Minibinder variants against an archaeal target

The target is the mannose-6-phosphate isomerase type II C-terminal domain-containing protein from unclassified Candidatus Bathyarchaeota.

Target sequence: MCLKEILKDWGKELWIAEEAEYGGKILIVKENKGTSQHYHKDKKETIYCFKGLVDIILTDRIVTLKEGEDITLLPKTIHRIAGKKDSILFEVSTPQLADVVRLQEDPKKASRA

Starting binder, the first lead: SAKLAAKRREKARLKRIFKILEKILAKGDEDAKKRMRKAYRIMEGLIDALIEKEKEEEAKKAQ

Modelled complex:
């Protein structure tokens, strides 16, 4: 099985489905690392915590996602994923897998999503 | 139709992928196997919804 692998400063993505109407990724997130604060113009996604522990940091709240829990993020929802432990997440989404708009509040805090 | 057949083939492909992932990531851990099966059901739900949408669109064309 050969999956498309995208390296990130916070870990990596494995793209398990890239189809016209949906997508699927595995996100491998290192402890104490996280994506940039970002949103998706069109992509709707469900993030499921298979292993570990992450915070989903929203503009108005933080949702801690434990093993077995999931969250659905609608398009244009600003969020950041932060690994509290080494974590394995599944992302199931509409097809816009490269649809990322990064917010830059402070260059020293910005990271690539 | 060709669009329905393609979606059904991708669902079967993903089921095989998740079967392999269960063996790798959840070996010897029944709770992790349950979590892997939930991950598959989430993706299956999306694909099943897309299949139902395509059936509705094809039924409209046949009217």
């Amino acid at each position: 099985m050969c999956l498309k692998e995208i390296l990130k400063d916070w870990g990596k993505e494995l793209w398990i489905a890239e189809e016209a109407e949906y997508g699927g990724k595995i996100l491998i997130v290192k402890e104490n690392k996280g994506t940039s604060q970002h949103y998706h113009k069109d992509k709707k996604e469900t993030i499921y915590c298979f292993k570990g522990l992450v915070d989903i940091i929203l503009t108005d709240r933080i949702v801690t996602l434990k093993e077995g829990e999931d969250i659905t993020l609608l398009p244009k929802t600003i969020h950041r994923i932060a690994g509290k432990k080494d974590s394995i997440l599944f992302e199931v989404s509409t097809p816009q897998l490269a649809d990322v708009v990064r917010l830059q509040e402070d260059p020293k805090k910005a990271s690539r999503a | 139709s060709a669009k329905l057949a393609a979606k059904r083939r991708e669902k079967a492909r993903l089921k095989r992928i998740f079967k392999i992932l269960e063996k790798i990531l959840a070996k010897g851990d029944e709770d992790a196997k349950k979590r892997m099966r939930k991950a598959y059901r989430i993706m299956e739900g999306l694909i099943d919804a897309l299949i139902e949408k395509e059936k509705e669109e094809e039924a409209k064309k046949a009217q």

Nothing here was measured: all structures and changes in binding are computed predictions.

1. Binder residues Leu14, on helix 1, and Ile47, on helix 2, both rest against target Tyr22. Does combining L14I with I47Y help or hurt?

Prediction: It hurts badly. The design has no reliable modelled position on the target. Moving a side-chain branch and adding a ring may spoil the fit around target Tyr22, but the two effects cannot be separated.

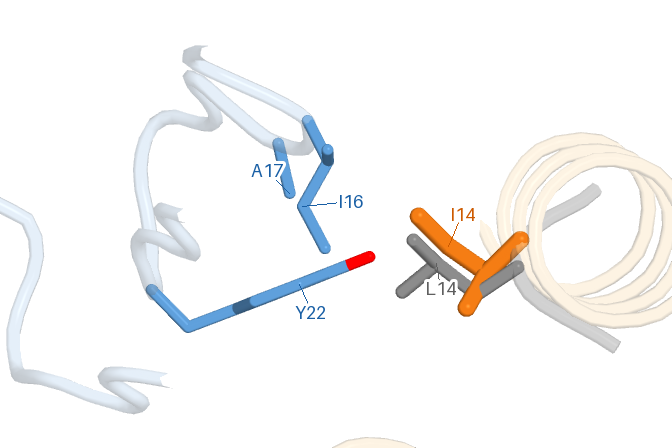
L14I beside target Ile16, Ala17 and Tyr22, with the old side chain gray, the new one orange and target residues blue. These views use one predicted model apiece and draw its polar contacts as dashes; only those that persist from model to model count as bonds in the text.

2. In the starting binder, Arg13 hydrogen-bonds to the backbone of target Ile16, and Met36 lies against target Phe50 and Phe90. Is the design with R13A and M36L a weaker or stronger partner?

Prediction: Much weaker, it appears. No convincing complex forms in the model. Alanine cannot make the side-chain hydrogen bond, and branched leucine may suit the rings less well than flexible methionine. Either could be responsible.

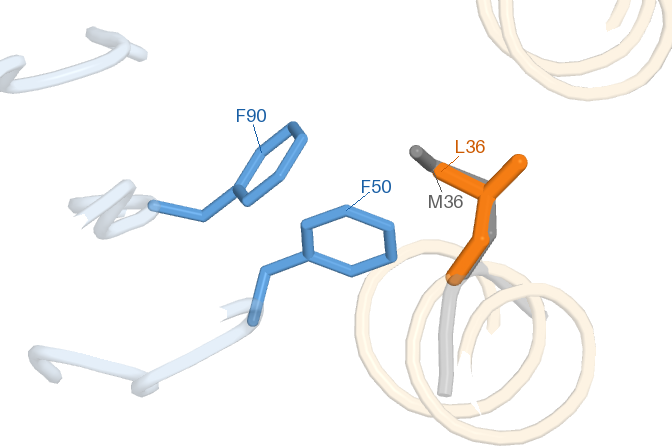
M36L laid onto the earlier design's pose, with target Phe50 and Phe90.

3. I47F puts an aromatic ring where the binder's isoleucine meets target Tyr22. Should it be considered a gain-of-binding mutation?

Prediction: No, it loses binding. The binder's placement becomes uncertain, so contacts cannot explain the loss. A nearby tyrosine evidently does not guarantee useful ring stacking.

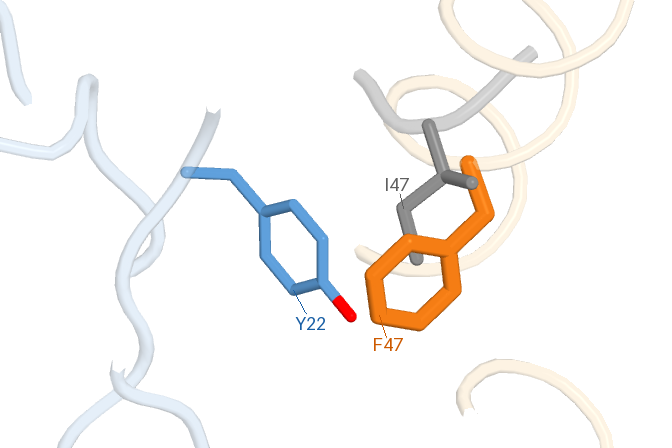
I47F next to target Tyr22.

4. Suppose I47V were introduced, shortening that same binder side chain against target Tyr22. What would happen to binding?

Prediction: It would probably weaken greatly. Valine is only one carbon smaller, yet the model finds no dependable arrangement, which leaves the size of the drop unexplained. The starting design remains the current lead.

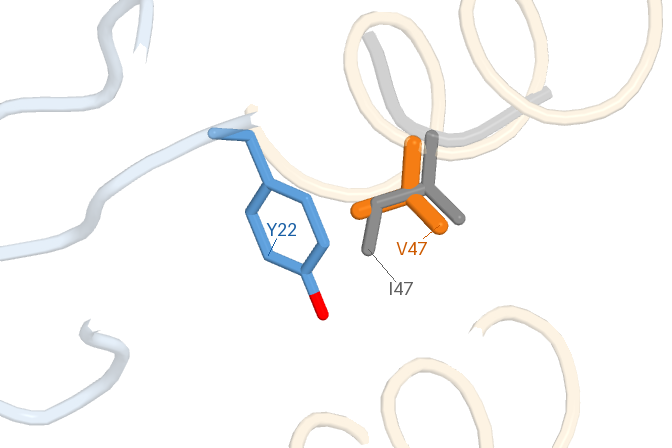
I47V next to target Tyr22.

5. Binder Ile42, on helix 2, sits against the target's strand residues Tyr48 and Val92. What does I42L do to affinity?

Prediction: It raises it. Leu42 keeps target Tyr48 but loses Val92, while binder Met43 picks up target Gly24. Leucine is similarly hydrophobic but branches farther from the backbone and favors helices, which may let helix 2 settle more comfortably. This design becomes the current lead.

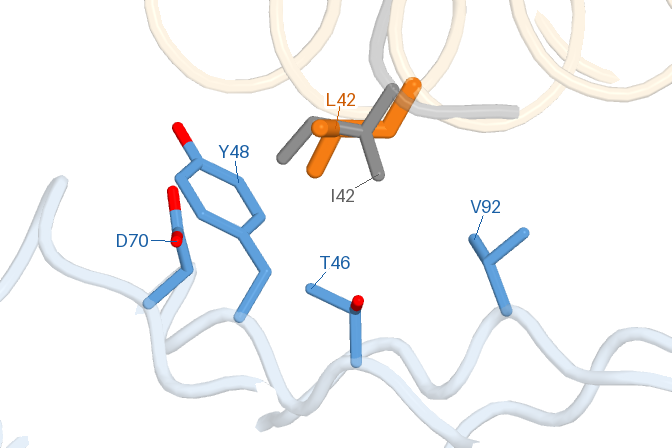
I42L among target Thr46, Tyr48, Asp70 and Val92.

6. Binder Lys7 forms a salt bridge with target Glu21, and binder Arg13 bonds to the backbone of target Ile16. Are K7L and R13A together predicted to strengthen or weaken binding?

Prediction: They weaken it sharply. No trustworthy pose emerges. Helix 1 gives up positive charges and polar links that may orient it beside an acidic stretch of the target, though neither mutation is tested alone.

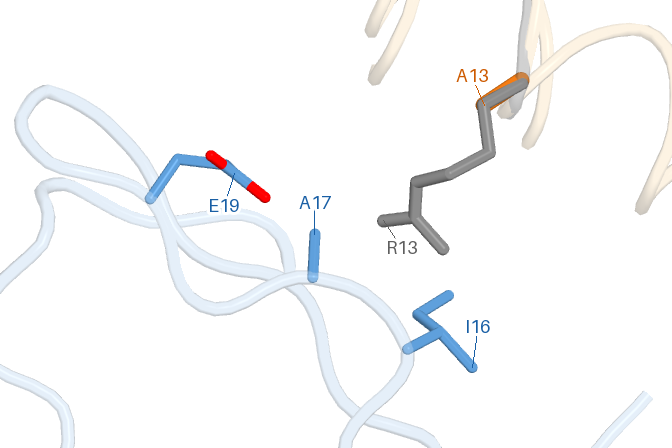
R13A overlaid on the earlier design's pose, with target Ile16, Ala17 and Glu19.

7. Binder Leu50, farther along helix 2, leans on target Glu21 and Tyr22. Does L50A help or hurt?

Prediction: It helps a great deal. Alanine still reaches both residues. Binder Leu14 gains target Ala17, binder Leu42 gains target Val92, and binder Leu46 gains target Ser93. Meanwhile binder Glu10 loses its hydrogen bond to target Tyr22, and binder Met43 leaves target Ile16 and Gly24. Such widespread shifts suggest that removing bulk lets both helices reseat. L50A joins I42L in the current lead.

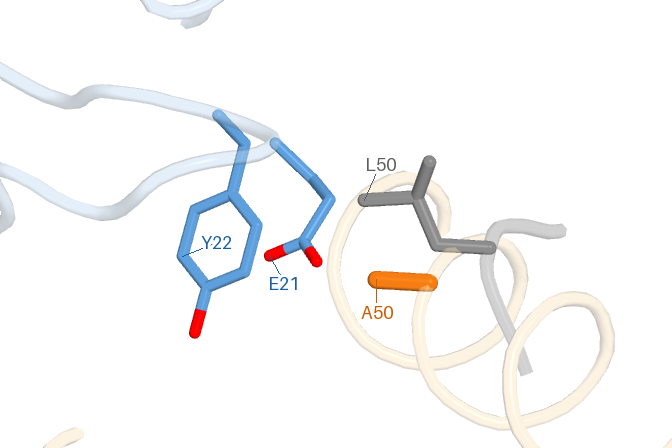
L50A beside target Glu21 and Tyr22.

8. The methyl group of binder Ala32, early in helix 2, touches target Phe50. Is the A32S design a weaker or stronger partner?

Prediction: Far weaker, it appears. Serine only grazes the ring. Its hydroxyl is probably a poor match for a nonpolar spot, where it would shed water without gaining a good hydrogen bond.

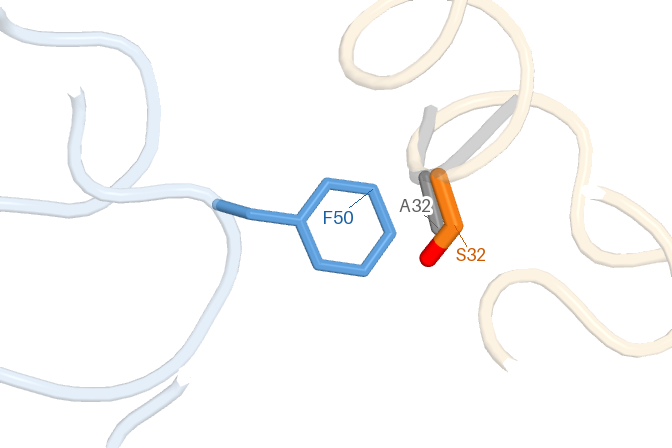
A32S facing target Phe50.

9. Binder Leu46 spans target Tyr22, Val92 and Ser93 from helix 2. Should L46G be considered a gain-of-binding mutation?

Prediction: No, it loses binding heavily. Glycine makes only faint contact with target Tyr22. Binder Leu14, Leu42 and Ala50 also lose target Ala17, Val92 and Tyr22, respectively. An empty space and a more flexible helix probably loosen the surrounding interface.

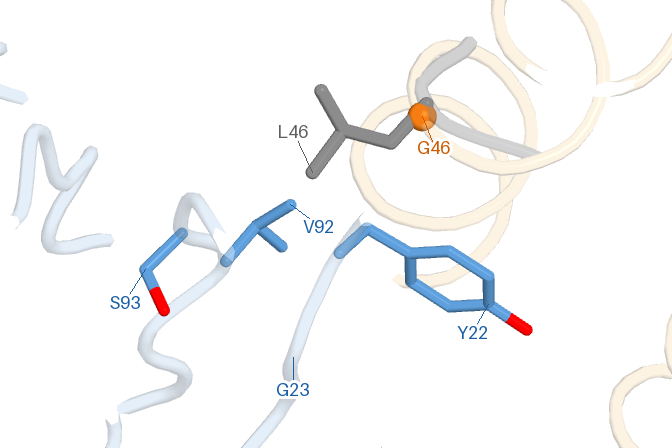
L46G with target Tyr22, Gly23, Val92 and Ser93.

10. Binder Ala6, on helix 1, has no lasting contact with the target, while binder Ile47 touches target Tyr22. Suppose A6R and I47V were introduced together. What would happen to binding?

Prediction: It would likely improve. Arg6 forms a salt bridge with target Glu19, Val47 keeps target Tyr22, and binder Met43 gains target Ala17. The new charge pair is a plausible cause, since I47V alone fared badly in design 4. However, the binder has since acquired I42L and L50A, so valine may behave differently here. Both mutations enter the current lead.

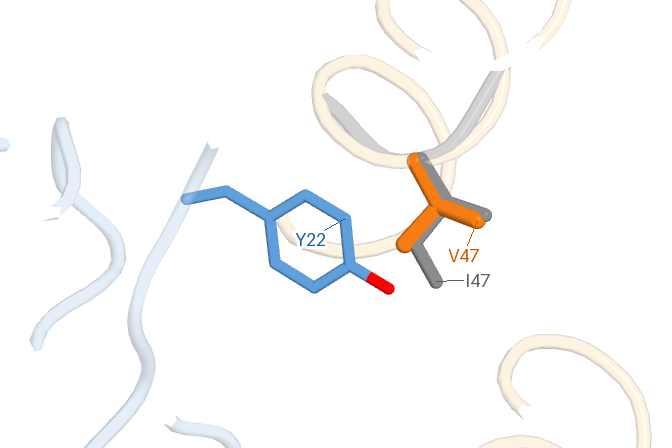
I47V against target Tyr22.

11. Binder Leu42 now nestles against target Tyr48 and Val92. What does L42W do to affinity?

Prediction: It lowers it drastically. The model cannot place this design with confidence. Tryptophan is hydrophobic too, but its rigid double ring is probably too large for the space between the helix and the target's strands.

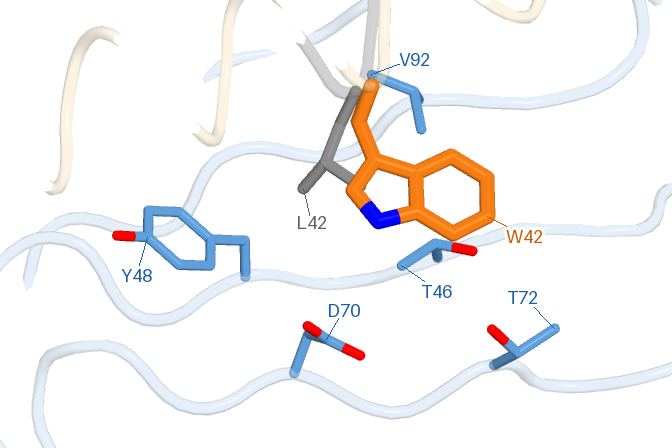
L42W among target Thr46, Tyr48, Asp70, Thr72 and Val92.

12. Binder Arg35, on helix 2, lies along target Phe50, Glu67 and Gly68. It forms a salt bridge with Glu67 and hydrogen-bonds to the Phe50 backbone, while its own backbone bonds to target Tyr48. Is R35Y predicted to strengthen or weaken binding?

Prediction: It weakens it severely. The complex is no longer well defined. Tyrosine lacks arginine's charge and flexible reach, so it probably cannot maintain this network.

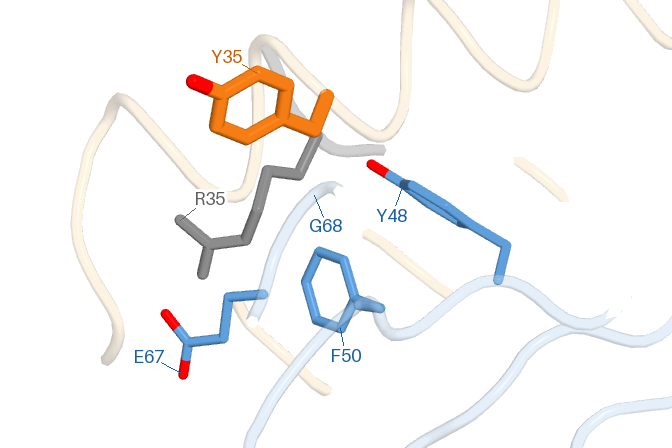
R35Y laid onto the earlier design's pose, with target Tyr48, Phe50, Glu67 and Gly68.

13. Binder Arg35 holds that network around target Glu67, and binder Ala50 meets target Glu21 and Tyr22. Does pairing R35A with A50L help or hurt?

Prediction: It hurts greatly. No reliable binding arrangement remains. One mutation strips away the arginine's side-chain interactions and the other reverses the favorable trimming in design 7. Both may contribute, in unknown shares.

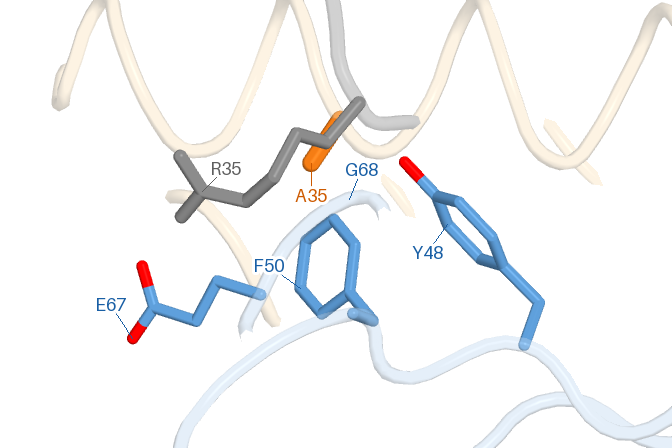
R35A near target Tyr48, Phe50, Glu67 and Gly68.

14. A32F replaces the binder's small alanine against target Phe50 with another phenylalanine. Is this design a weaker or stronger partner?

Prediction: Much weaker, it appears. Its pose is uncertain, but crowding is a likely reason. Taken with A32S, this suggests that the position needs a side chain that is both small and nonpolar.

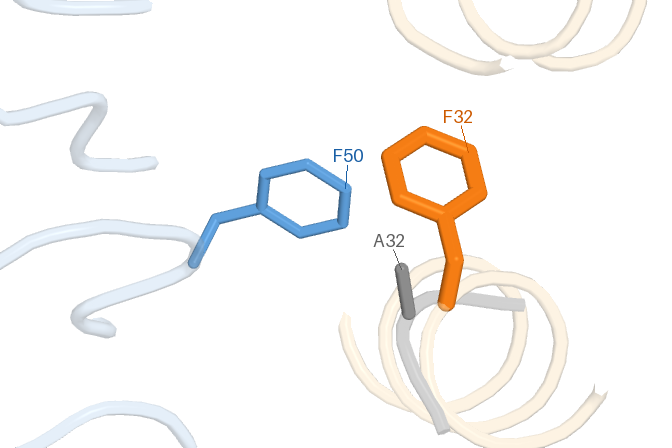
A32F facing target Phe50.

15. Binder Glu10 touches the like-charged target Glu19, while binder Arg35 pairs with target Glu67. Should the design with E10L and R35K be considered a gain-of-binding variant?

Prediction: No, it loses a great deal of binding. The model settles on no credible complex. Lysine keeps the charge but lacks arginine's broad hydrogen-bonding tip, and leucine puts a greasy group among charged neighbors. The pair does not reveal which matters more.

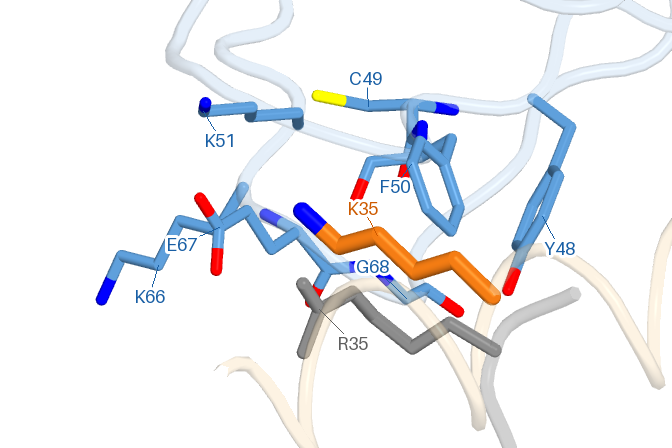
R35K overlaid on the earlier design's pose, with target Tyr48, Cys49, Phe50, Lys51, Lys66, Glu67 and Gly68.

16. Suppose E10Y alone were introduced, replacing the binder's negative charge beside target Glu19 with a neutral ring. What would happen to binding?

Prediction: It would probably weaken sharply. Tyr10 still touches target Glu19, but binder Arg13 loses its bond to the backbone of target Ile16, and binder Leu14 loses target Ala17 and Tyr22. The ring may push helix 1 away, outweighing any relief from repulsion.

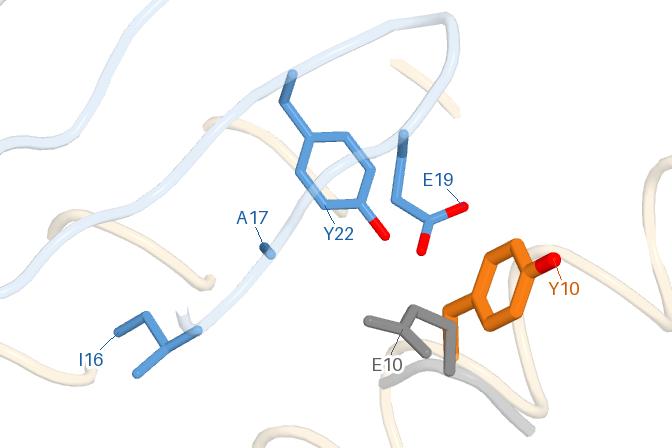
E10Y with target Ile16, Ala17, Glu19 and Tyr22.

17. Binder Leu21, on helix 1, covers target Ile26 and Phe90. What does L21E do to affinity?

Prediction: It lowers it steeply. Glutamate keeps target Ile26 but loses Phe90, and a new contact between binder Ile17 and target Leu3 does not compensate. Pressing a charge against this hydrophobic patch is probably costly.

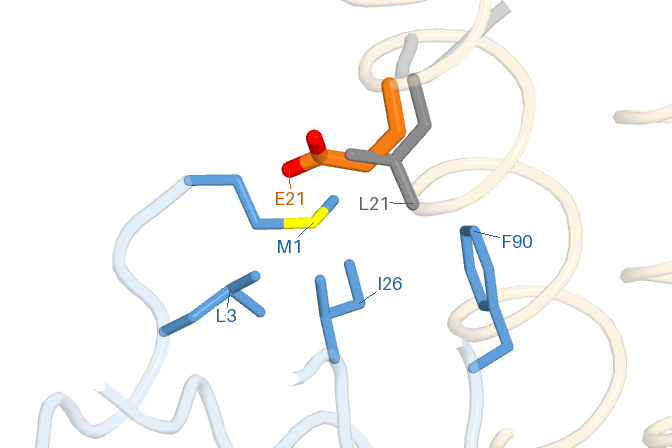
L21E near target Met1, Leu3, Ile26 and Phe90.

18. L42S puts a small polar residue where the binder's leucine meets target Tyr48 and Val92. Is it predicted to strengthen or weaken binding?

Prediction: It weakens it greatly. The design has no dependable pose. Serine is presumably too short and too polar to cover the surface that leucine buries, and the current lead stands.

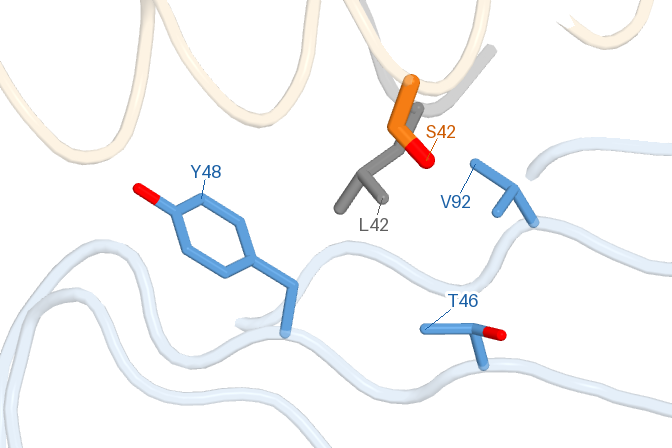
L42S laid onto the earlier design's pose, with target Thr46, Tyr48 and Val92.

The best overall is design 10, which carries A6R, I42L, I47V and L50A and is predicted to bind far better than the start, with a confidently modelled interface.

Final sequence: SAKLARKRREKARLKRIFKILEKILAKGDEDAKKRMRKAYRLMEGLVDAAIEKEKEEEAKKAQ

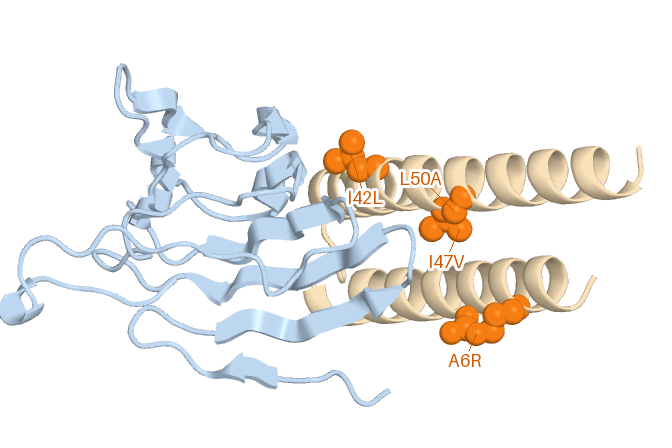
The final complex, with the target pale blue, the binder pale orange and side chains that differ from the start as orange spheres.

The predictions favor a binder that lays a closely fitted hydrophobic face across the target's strands. Binder Leu21 covers target Ile26 and Phe90, while binder Leu42 and Leu46 cover target Tyr48, Val92 and Tyr22. Leucine is the best residue tried at each. Binder Phe18, Met36 and Ala39 also surround target Phe90, though their separate contributions are untested. Alanine is favored at binder position 32, against target Phe50, and at position 50, against target Glu21 and Tyr22. Binder position 47 depends on context: aromatic designs fare poorly, and valine succeeds only alongside other mutations.

Around this face, the predictions favor positive side chains opposite the target's acids. Binder Arg6, Lys7, Arg35 and Lys38 pair with target Glu19, Glu21, Glu67 and Asp70, respectively, and binder Arg13 reaches the target's backbone. Every design that replaces Arg13 or Arg35 is predicted to bind much worse, although only R35Y is tested alone. In the binder, the predictions argue against large rings at positions 10, 32 and 42, polar side chains at 21, 32 and 42, and glycine at 46.